# Designing a minibinder against a strand edge and its neighbouring helix

An exposed β-strand poses a double chemical problem: a partner must match its backbone hydrogen bonds while accommodating its side chains. Here aromatic rings lay among arginines and lysines, beside a partly hydrophobic helix. The target was a type I restriction enzyme R protein N-terminal domain-containing protein from Bacteroidota.

Target sequence: MSRKIHFLPLEPKERAFRFRKNENYREVFDIIRKKWVVWTKEEMVRQHIIHFLVEDWNIPKNKFQIEGSIKNAERKFRFDILITSYEHPCLLLECKSPEISIDAMAKDQLLNYQSLIDSHFIGWSNGQQTAIYDTQIDSWILSWQHLVEEILKKKGPRS

Starting 80-residue binder: MKVKLYVEKQKNLTLIELIELILAVLDDNPEFGEYEIGQANPDSDDGSGSDIIVITAEEFEKVKNIDDLKKLIKKLLAKQ

Backbone model:
Amino acid sequence: MSRKIHFLPLEPKERAFRFRKNENYREVFDIIRKKWVVWTKEEMVRQHIIHFLVEDWNIPKNKFQIEGSIKNAERKFRFDILITSYEHPCLLLECKSPEISIDAMAKDQLLNYQSLIDSHFIGWSNGQQTAIYDTQIDSWILSWQHLVEEILKKKGPRS
Amino acid sequence: MKVKLYVEKQKNLTLIELIELILAVLDDNPEFGEYEIGQANPDSDDGSGSDIIVITAEEFEKVKNIDDLKKLIKKLLAKQ
Repeated sequence: MSRKIHFLPLEPKERAFRFRKNENYREVFDIIRKKWVVWTKEEMVRQHIIHFLVEDWNIPKNKFQIEGSIKNAERKFRFDILITSYEHPCLLLECKSPEISIDAMAKDQLLNYQSLIDSHFIGWSNGQQTAIYDTQIDSWILSWQHLVEEILKKKGPRS
Repeated sequence: MKVKLYVEKQKNLTLIELIELILAVLDDNPEFGEYEIGQANPDSDDGSGSDIIVITAEEFEKVKNIDDLKKLIKKLLAKQ
């Protein structure tokens, strides 16, 4: 029996991005990496999600890692967005161009990344459809609040 | 030159689609070095010191092609 994916809305709010033209390229400013990156539809999805989480949900920028990699003994694995909470992986989010549809098959691909990074939440977004899986309760989350509360959980280094 | 361009929310376009259309128009206007493009609610208040262009939903609904959008943006810039 397959579980039905739940898609999270990107709530409408005033949102703006910085752009420039670099000779033959369009660039968008990445507020996390504090640099201009080449504009693509996928990059725009990534920047939209970053701005949404930072501006609408007040997630601190220093919790984000963008387009990084993690090495294990055998492989190097790249990720689009990683958000940490108290130095532990909390959200691993893969960004896709808007024309790429998200379906139930993506769950197995995301769980492969979980085995390498051990993130509490894993998900996908194409800017129109966003789905995030809670690996601890084995369920698609139903609200952004659920994720954000875990990211912002106030807990000392020793508990 | 830094220019801020905002468009009121559209029911039939996503934010990314809107940005792509505006970027296509701005590619033909190289005098802009850096610009800010976004979506705004009709009741937004902006106290910024940068040049600000707001395209209303009514104005955008009249745009049928890229050339219409170019003319609209140039017209609004001339009012600055």

All structures and binding outcomes here were predicted by computation, and none was measured. The binder's second strand paired with target residues 15 to 19, with its first helix alongside. Each mutant was made from, and compared with, the best design so far, called the reference. Mutations always refer to the binder.

## 1. Tyr6Val + Leu23Val + Gly33Phe + Glu36Asp

Tyr6 and Glu36 touched target Ala16, Leu23 rested against target Phe19, Arg26 and Trp39, and Gly33 grazed target residues 19 to 21. Taken together, the mutations appeared to disfavor predicted binding strongly. No reliable complex emerged, and no single change could be blamed.

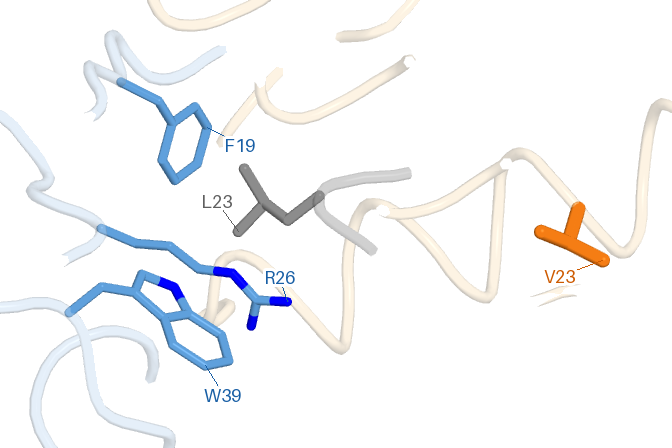
Leu23Val overlaid on the reference pose near target Phe19, Arg26 and Trp39, with the old side chain gray, the new one orange and target residues blue. Here and below, any dashes link polar atoms that lie close in one sampled model; the text goes by what most predictions agree on, which may be fewer bonds.

## 2. Ile16Leu + Ala24Glu + Glu34Lys + Ala40Leu

Ile16 contacted target Met44, Val45 and Pro98, while Glu34 formed a salt bridge with target Arg18 and touched target Trp36. Both alanines were marginal. This mutant's predicted binding was far weaker than the reference's, with no dependable pose. Placing lysine opposite Arg18 was one plausible cause.

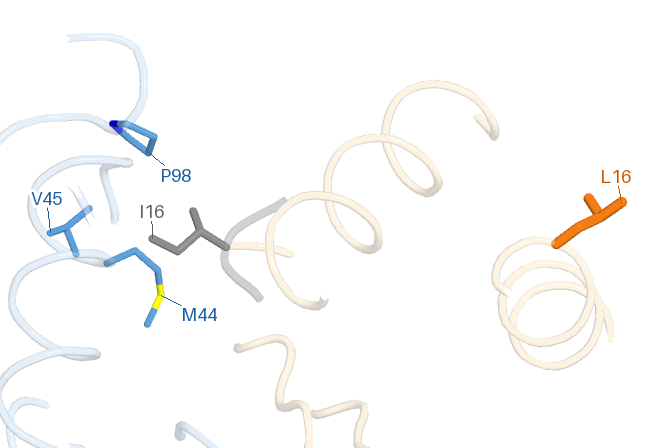
Ile16Leu overlaid on the reference pose near target Met44, Val45 and Pro98.

## 3. Lys9Arg + Leu23Asn + Tyr35Arg + Ile37Val

Tyr35 and Ile37 made backbone hydrogen bonds to target Phe19 and Phe17, respectively, and both leaned on Phe19, as did Leu23. Lys9 brushed target Pro12. For predicted binding, the combination was very harmful. The pose became uncertain, perhaps because so much around Phe19 changed at once.

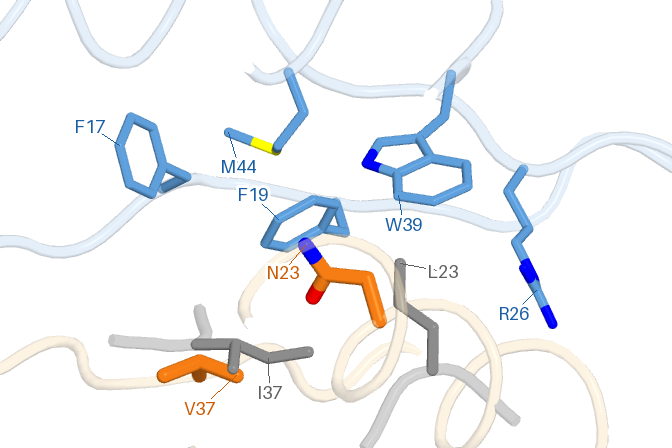
Ile37Val and Leu23Asn overlaid on the reference pose near target Phe17, Phe19, Arg26, Trp39 and Met44.

## 4. Leu23Asn

Leu23, in the first helix, lay against target Phe19, Arg26 and Trp39. Taken on its own, Leu23Asn appeared to favor predicted binding, and this mutant became the reference.

Asn23 kept the Trp39 contact and hydrogen-bonded to Arg26, which a leucine side chain cannot do. Binder Leu26 and Asn29 gained hydrogen bonds to target Lys21 involving the backbone, and binder Ile19 reached Trp39, although binder Thr14 lost target Gln128. A small amide probably suited this partly polar spot. The previous mutant's loss thus seemed to involve its other mutations.

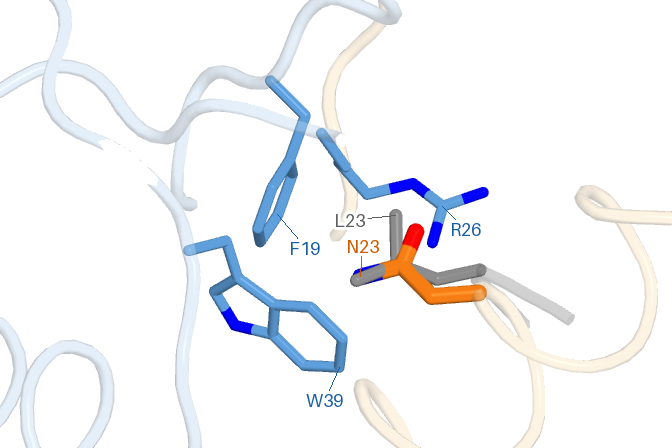
Leu23Asn with target Phe19, Arg26 and Trp39.

## 5. Tyr35Lys

Tyr35 paired with target Phe19 through the backbone. The lysine mutant was predicted to bind far more weakly than the reference, and could not be placed reliably. Lysine has the same backbone groups, so the likely trouble was losing the ring or adding positive charge near target Lys21 and Arg26.

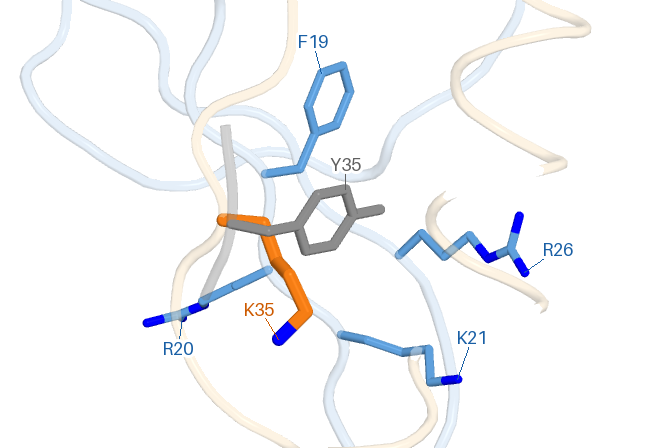
Tyr35Lys with target Phe19, Arg20, Lys21 and Arg26.

## 6. Lys2Gly + Glu20Thr + Ile37Phe + Gln39Glu

Lys2 and Glu20 had no persistent contacts in the new reference. Ile37 and Gln39 paired with target Phe17 and Arg15, and Ile37 also touched target Phe19. For modelled binding, this set was highly damaging, leaving no credible pose. Phe37 may have crowded the target's rings, though it was not tested alone.

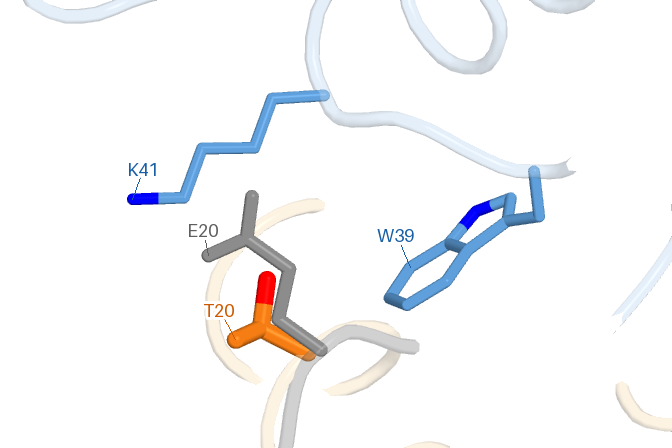
Glu20Thr overlaid on the reference pose near target Trp39 and Lys41.

## 7. Ile37Glu

Ile37 combined backbone pairing to target Phe17 with side-chain contact to target Phe19. By itself, Ile37Glu appeared to disfavor predicted binding sharply. No stable placement was found, probably because a carboxylate is costly to bury against aromatic rings.

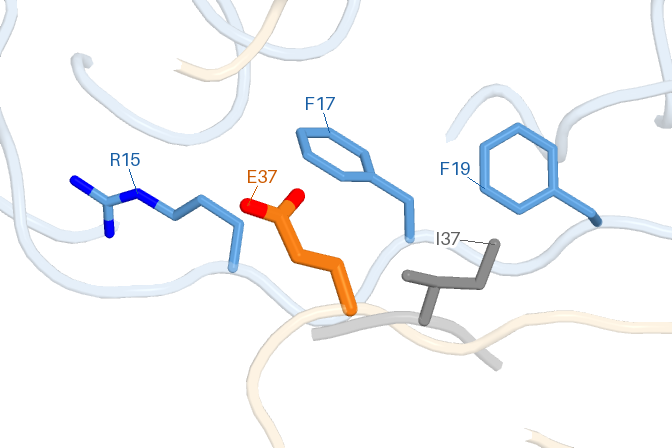
Ile37Glu with target Arg15, Phe17 and Phe19.

## 8. Ile19Val + Ala24Ser + Ala40Pro + Lys74Glu

Ile19 touched target Trp39 and Met44, and Ala40 grazed target Glu14. Ala24 and Lys74 made no lasting contact. Binding was computed to be far weaker than for the reference.

The binder shifted, and Val19 met target Phe19 and Trp39. Binder Glu20 gained a salt bridge to target Lys41, but binder Gln39 lost its pairing with target Arg15, and binder Asn29 its bond to target Lys21. Proline, lacking a backbone NH, may have distorted the strand's end.

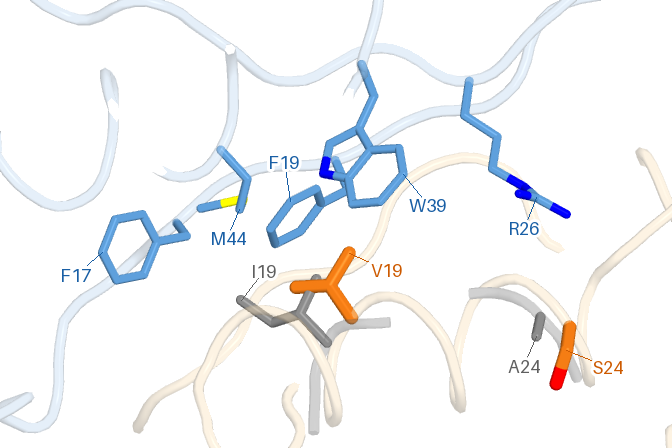
Ile19Val and Ala24Ser with target Phe17, Phe19, Arg26, Trp39 and Met44.

## 9. Gln39Glu

Gln39 formed a backbone hydrogen bond with target Arg15. For predicted binding, the mutation was essentially inconsequential, and the reference stayed. Glu39 kept that bond, and binder Glu20 gained contact with target Lys41. The position seemed to contribute mainly through its backbone.

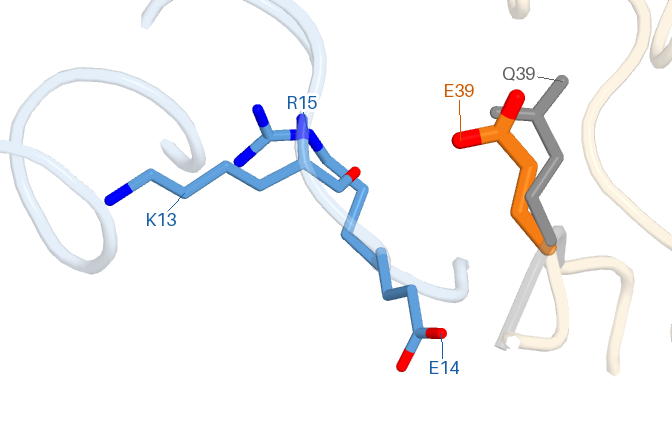
Gln39Glu with target Lys13, Glu14 and Arg15.

## 10. Lys2Ser + Glu17Leu + Tyr35Phe + Glu36Phe

Tyr35 paired with target Phe19 and Glu36 touched target Ala16, while Lys2 and Glu17 had no regular partners. Together, the mutations appeared to disfavor modelled binding heavily, and the pose was unresolved. Losing the hydroxyl at 35 or the acid at 36 could have mattered on this basic surface.

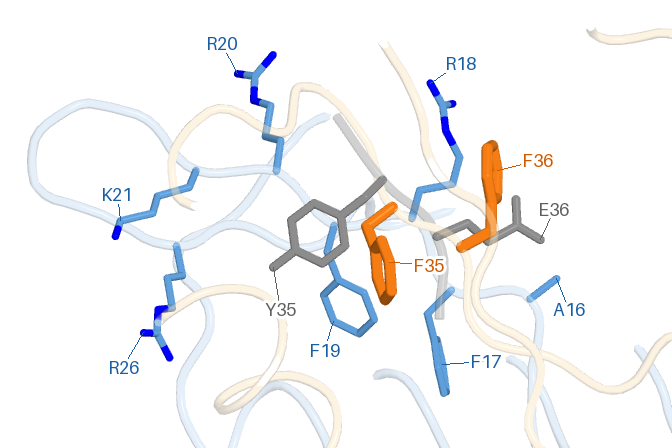
Tyr35Phe and Glu36Phe with target residues Ala16 to Lys21 and Arg26.

## 11. Tyr6Val + Leu15Asp + Asn23Trp + Leu26Trp

Tyr6 touched target Ala16, Asn23 engaged target Arg26 and Trp39, and Leu26 hydrogen-bonded to target Lys21. Leu15 had no steady partner. This mutant's expected binding fell far below the reference's, without a trustworthy pose. Among other possibilities, the tryptophans may have overfilled the space beside Arg26.

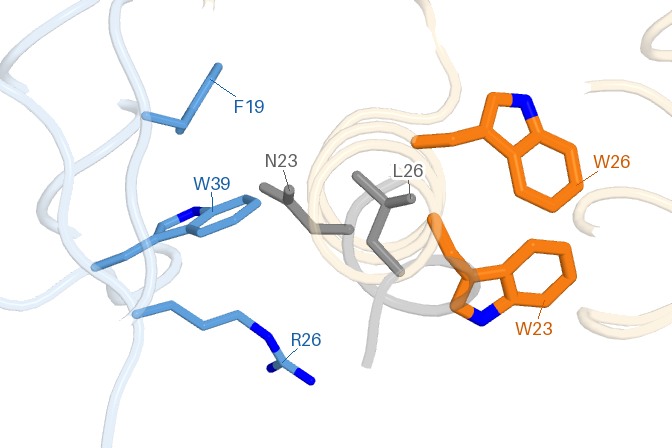
Asn23Trp and Leu26Trp with target Phe19, Arg26 and Trp39.

## 12. Ile16Val + Glu17Asp + Glu34Gln + Tyr35His

Glu34 lay against target Trp36 and Tyr35 paired with target Phe19, whereas Ile16 and Glu17 lacked consistent contacts. For predicted binding, these changes were very harmful. No convincing complex formed, and the contacts did not single out a cause.

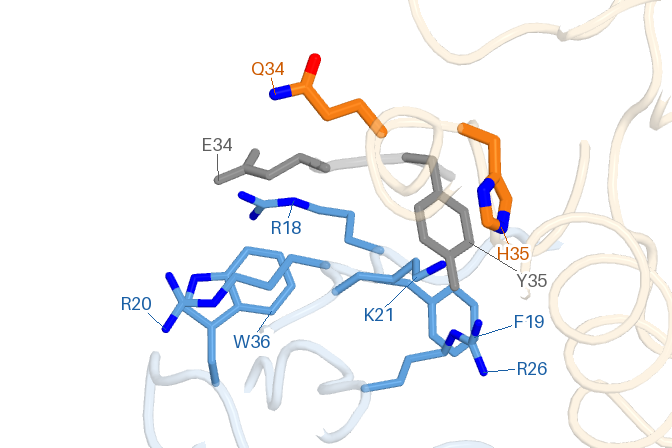
Glu34Gln and Tyr35His overlaid on the reference pose near target Arg18 to Lys21, Arg26 and Trp36.

## 13. Leu15Val + Ile19Met + Glu20Asp + Asp27Lys

Ile19 contacted target Trp39 and Met44, and Asp27 formed a salt bridge with target Arg26. Leu15 and Glu20 made no sustained contact. As a group, the mutations appeared to disfavor predicted binding greatly. The pose was indeterminate, possibly because Lys27 turned attraction to Arg26 into repulsion.

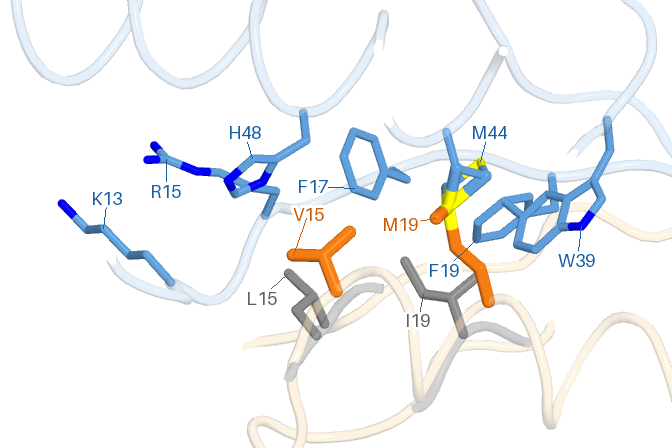
Leu15Val and Ile19Met with target Lys13, Arg15, Phe17, Phe19, Trp39, Met44 and His48.

## 14. Ile37Ser

Ile37 paired with target Phe17 and covered part of target Phe19. The serine mutant was predicted to bind far more weakly than the reference, again without a reliable pose. Serine is uncharged, so this result and Ile37Glu together suggested a need for hydrophobic bulk, and perhaps for isoleucine's strand-forming tendency.

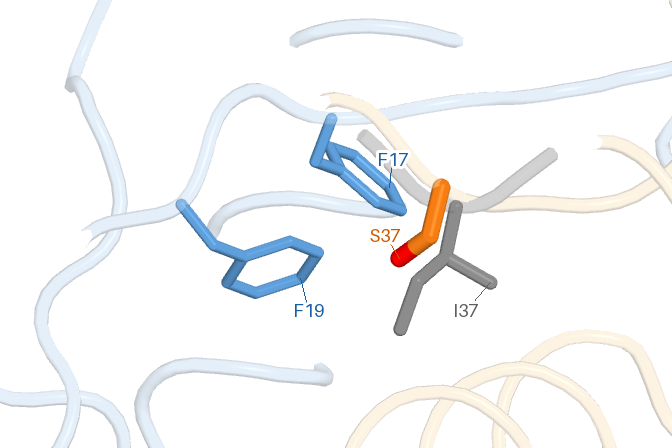
Ile37Ser with target Phe17 and Phe19.

## 15. Glu20Tyr + Gly33Trp + Tyr35Gln + Ala40Asn

Gly33 and Tyr35 paired with the backbones of target Lys21 and Phe19. Ala40 skimmed target Glu14, and Glu20 had no fixed partner. For computed binding, the set was severely detrimental, giving no clear placement. Replacing Tyr35 was a suspect, as in every mutant that changed it, though only lysine was tested alone.

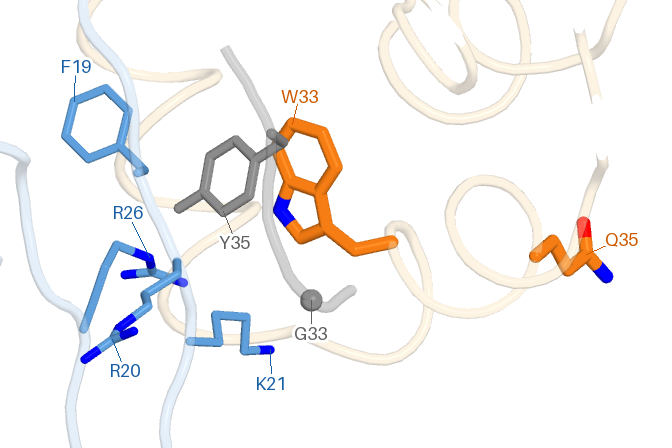
Gly33Trp and Tyr35Gln overlaid on the reference pose near target Phe19, Arg20, Lys21 and Arg26.

## 16. Glu36Arg

Glu36, in the pairing strand, touched target Ala16. Taken alone, Glu36Arg appeared to disfavor predicted binding strongly, and no dependable complex resulted. Repulsion from nearby target Arg18 was a likely contributor.

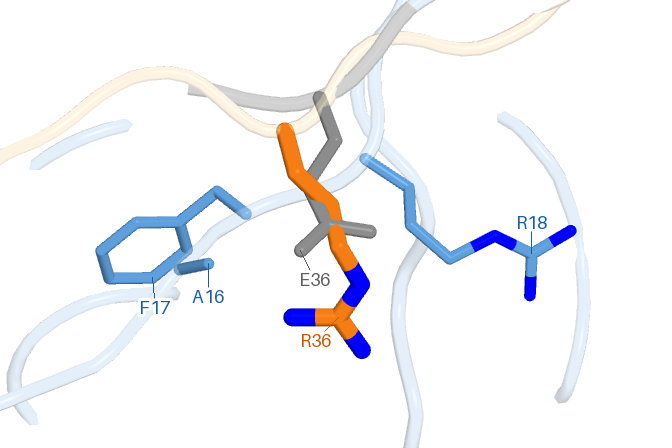
Glu36Arg with target Ala16, Phe17 and Arg18.

## 17. Ile19Val + Ala24Ser + Gly33Asp + Asp46Arg

Ile19 touched target Trp39 and Met44, and Gly33 paired with target Lys21. Ala24 and the loop residue Asp46 had no lasting contacts. This mutant's predicted binding was stronger than the reference's, and all four mutations were carried forward.

Val19 nestled among target Phe17, Phe19, Trp39 and Met44, Asp33 preserved the backbone bond, and Ser24 remained without a partner. Arg46 formed a salt bridge with target Glu14, which binder Asn41 and Ser44 also engaged. Charge matching plausibly helped, but no mutation was isolated. Ile19Val and Ala24Ser also appeared in mutant 8, so the accompanying changes evidently made the difference.

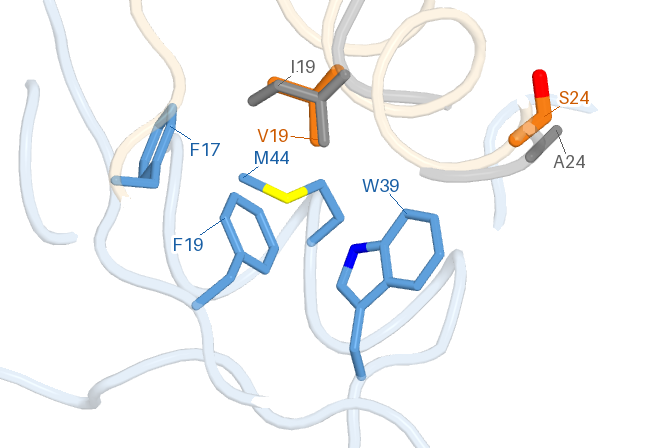
Ile19Val and Ala24Ser with target Phe17, Phe19, Trp39 and Met44.

## 18. Ala40Val

Ala40, at the end of the pairing strand, only grazed target Glu14. For predicted binding, Ala40Val was beneficial, and it was kept. Val40 made fuller contact with Glu14, while binder Glu36 lost target Ala16. Valine's branched side chain probably filled a gap and supported the strand. Leucine, proline and asparagine had been tried here only alongside other mutations.

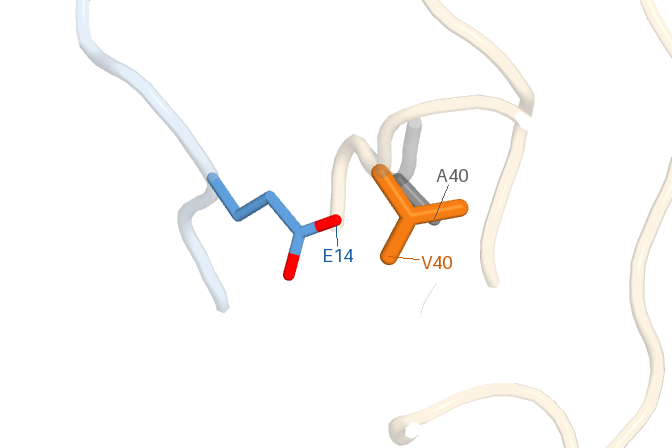
Ala40Val with target Glu14.

## The resulting design

The best design overall carried Ile19Val + Leu23Asn + Ala24Ser + Gly33Asp + Ala40Val + Asp46Arg. It was predicted to bind far better than the start, with a confidently modelled interface.

Final sequence: MKVKLYVEKQKNLTLIELVELINSVLDDNPEFDEYEIGQVNPDSDRGSGSDIIVITAEEFEKVKNIDDLKKLIKKLLAKQ

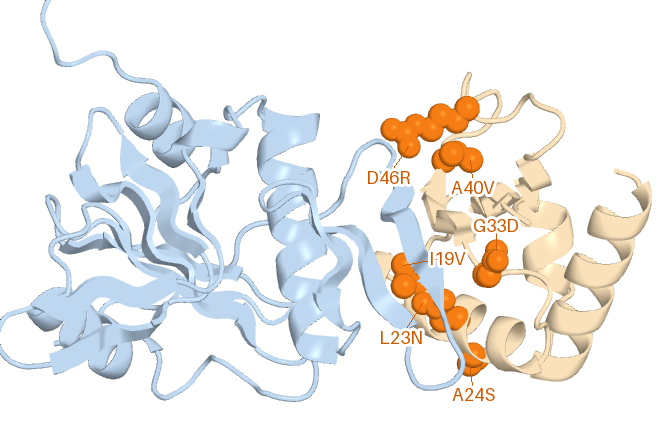
The final complex, with the target pale blue, the binder pale orange and side chains differing from the start shown as orange spheres.

## What this target wants

The predictions favored an unbroken strand pairing, with binder positions 33, 35, 37 and 39 bonded to target Lys21, Phe19, Phe17 and Arg15. Position 39 accepted glutamine or glutamate, but Ile37 and Tyr35 seemed demanding. Both finally rested on target Phe19, and Tyr35 also hydrogen-bonded to target Arg26. Binder Leu15, Ile16 and Val19 supplied hydrophobic cover across target Phe17, Trp39, Met44, Val45 and His48.

Around that core, the models favored a small amide at binder position 23 and valine at 40. The best design matched charges, with binder Glu20, Asp27 and Glu34 facing target Lys41, Arg26 and Arg18, and binder Arg46 facing target Glu14. The predictions argued most clearly against polar residues at binder position 37 and positive charge at 35 or 36. More tentatively, they discouraged positive charge at 27 or 34, bulk at 23 and proline at 40.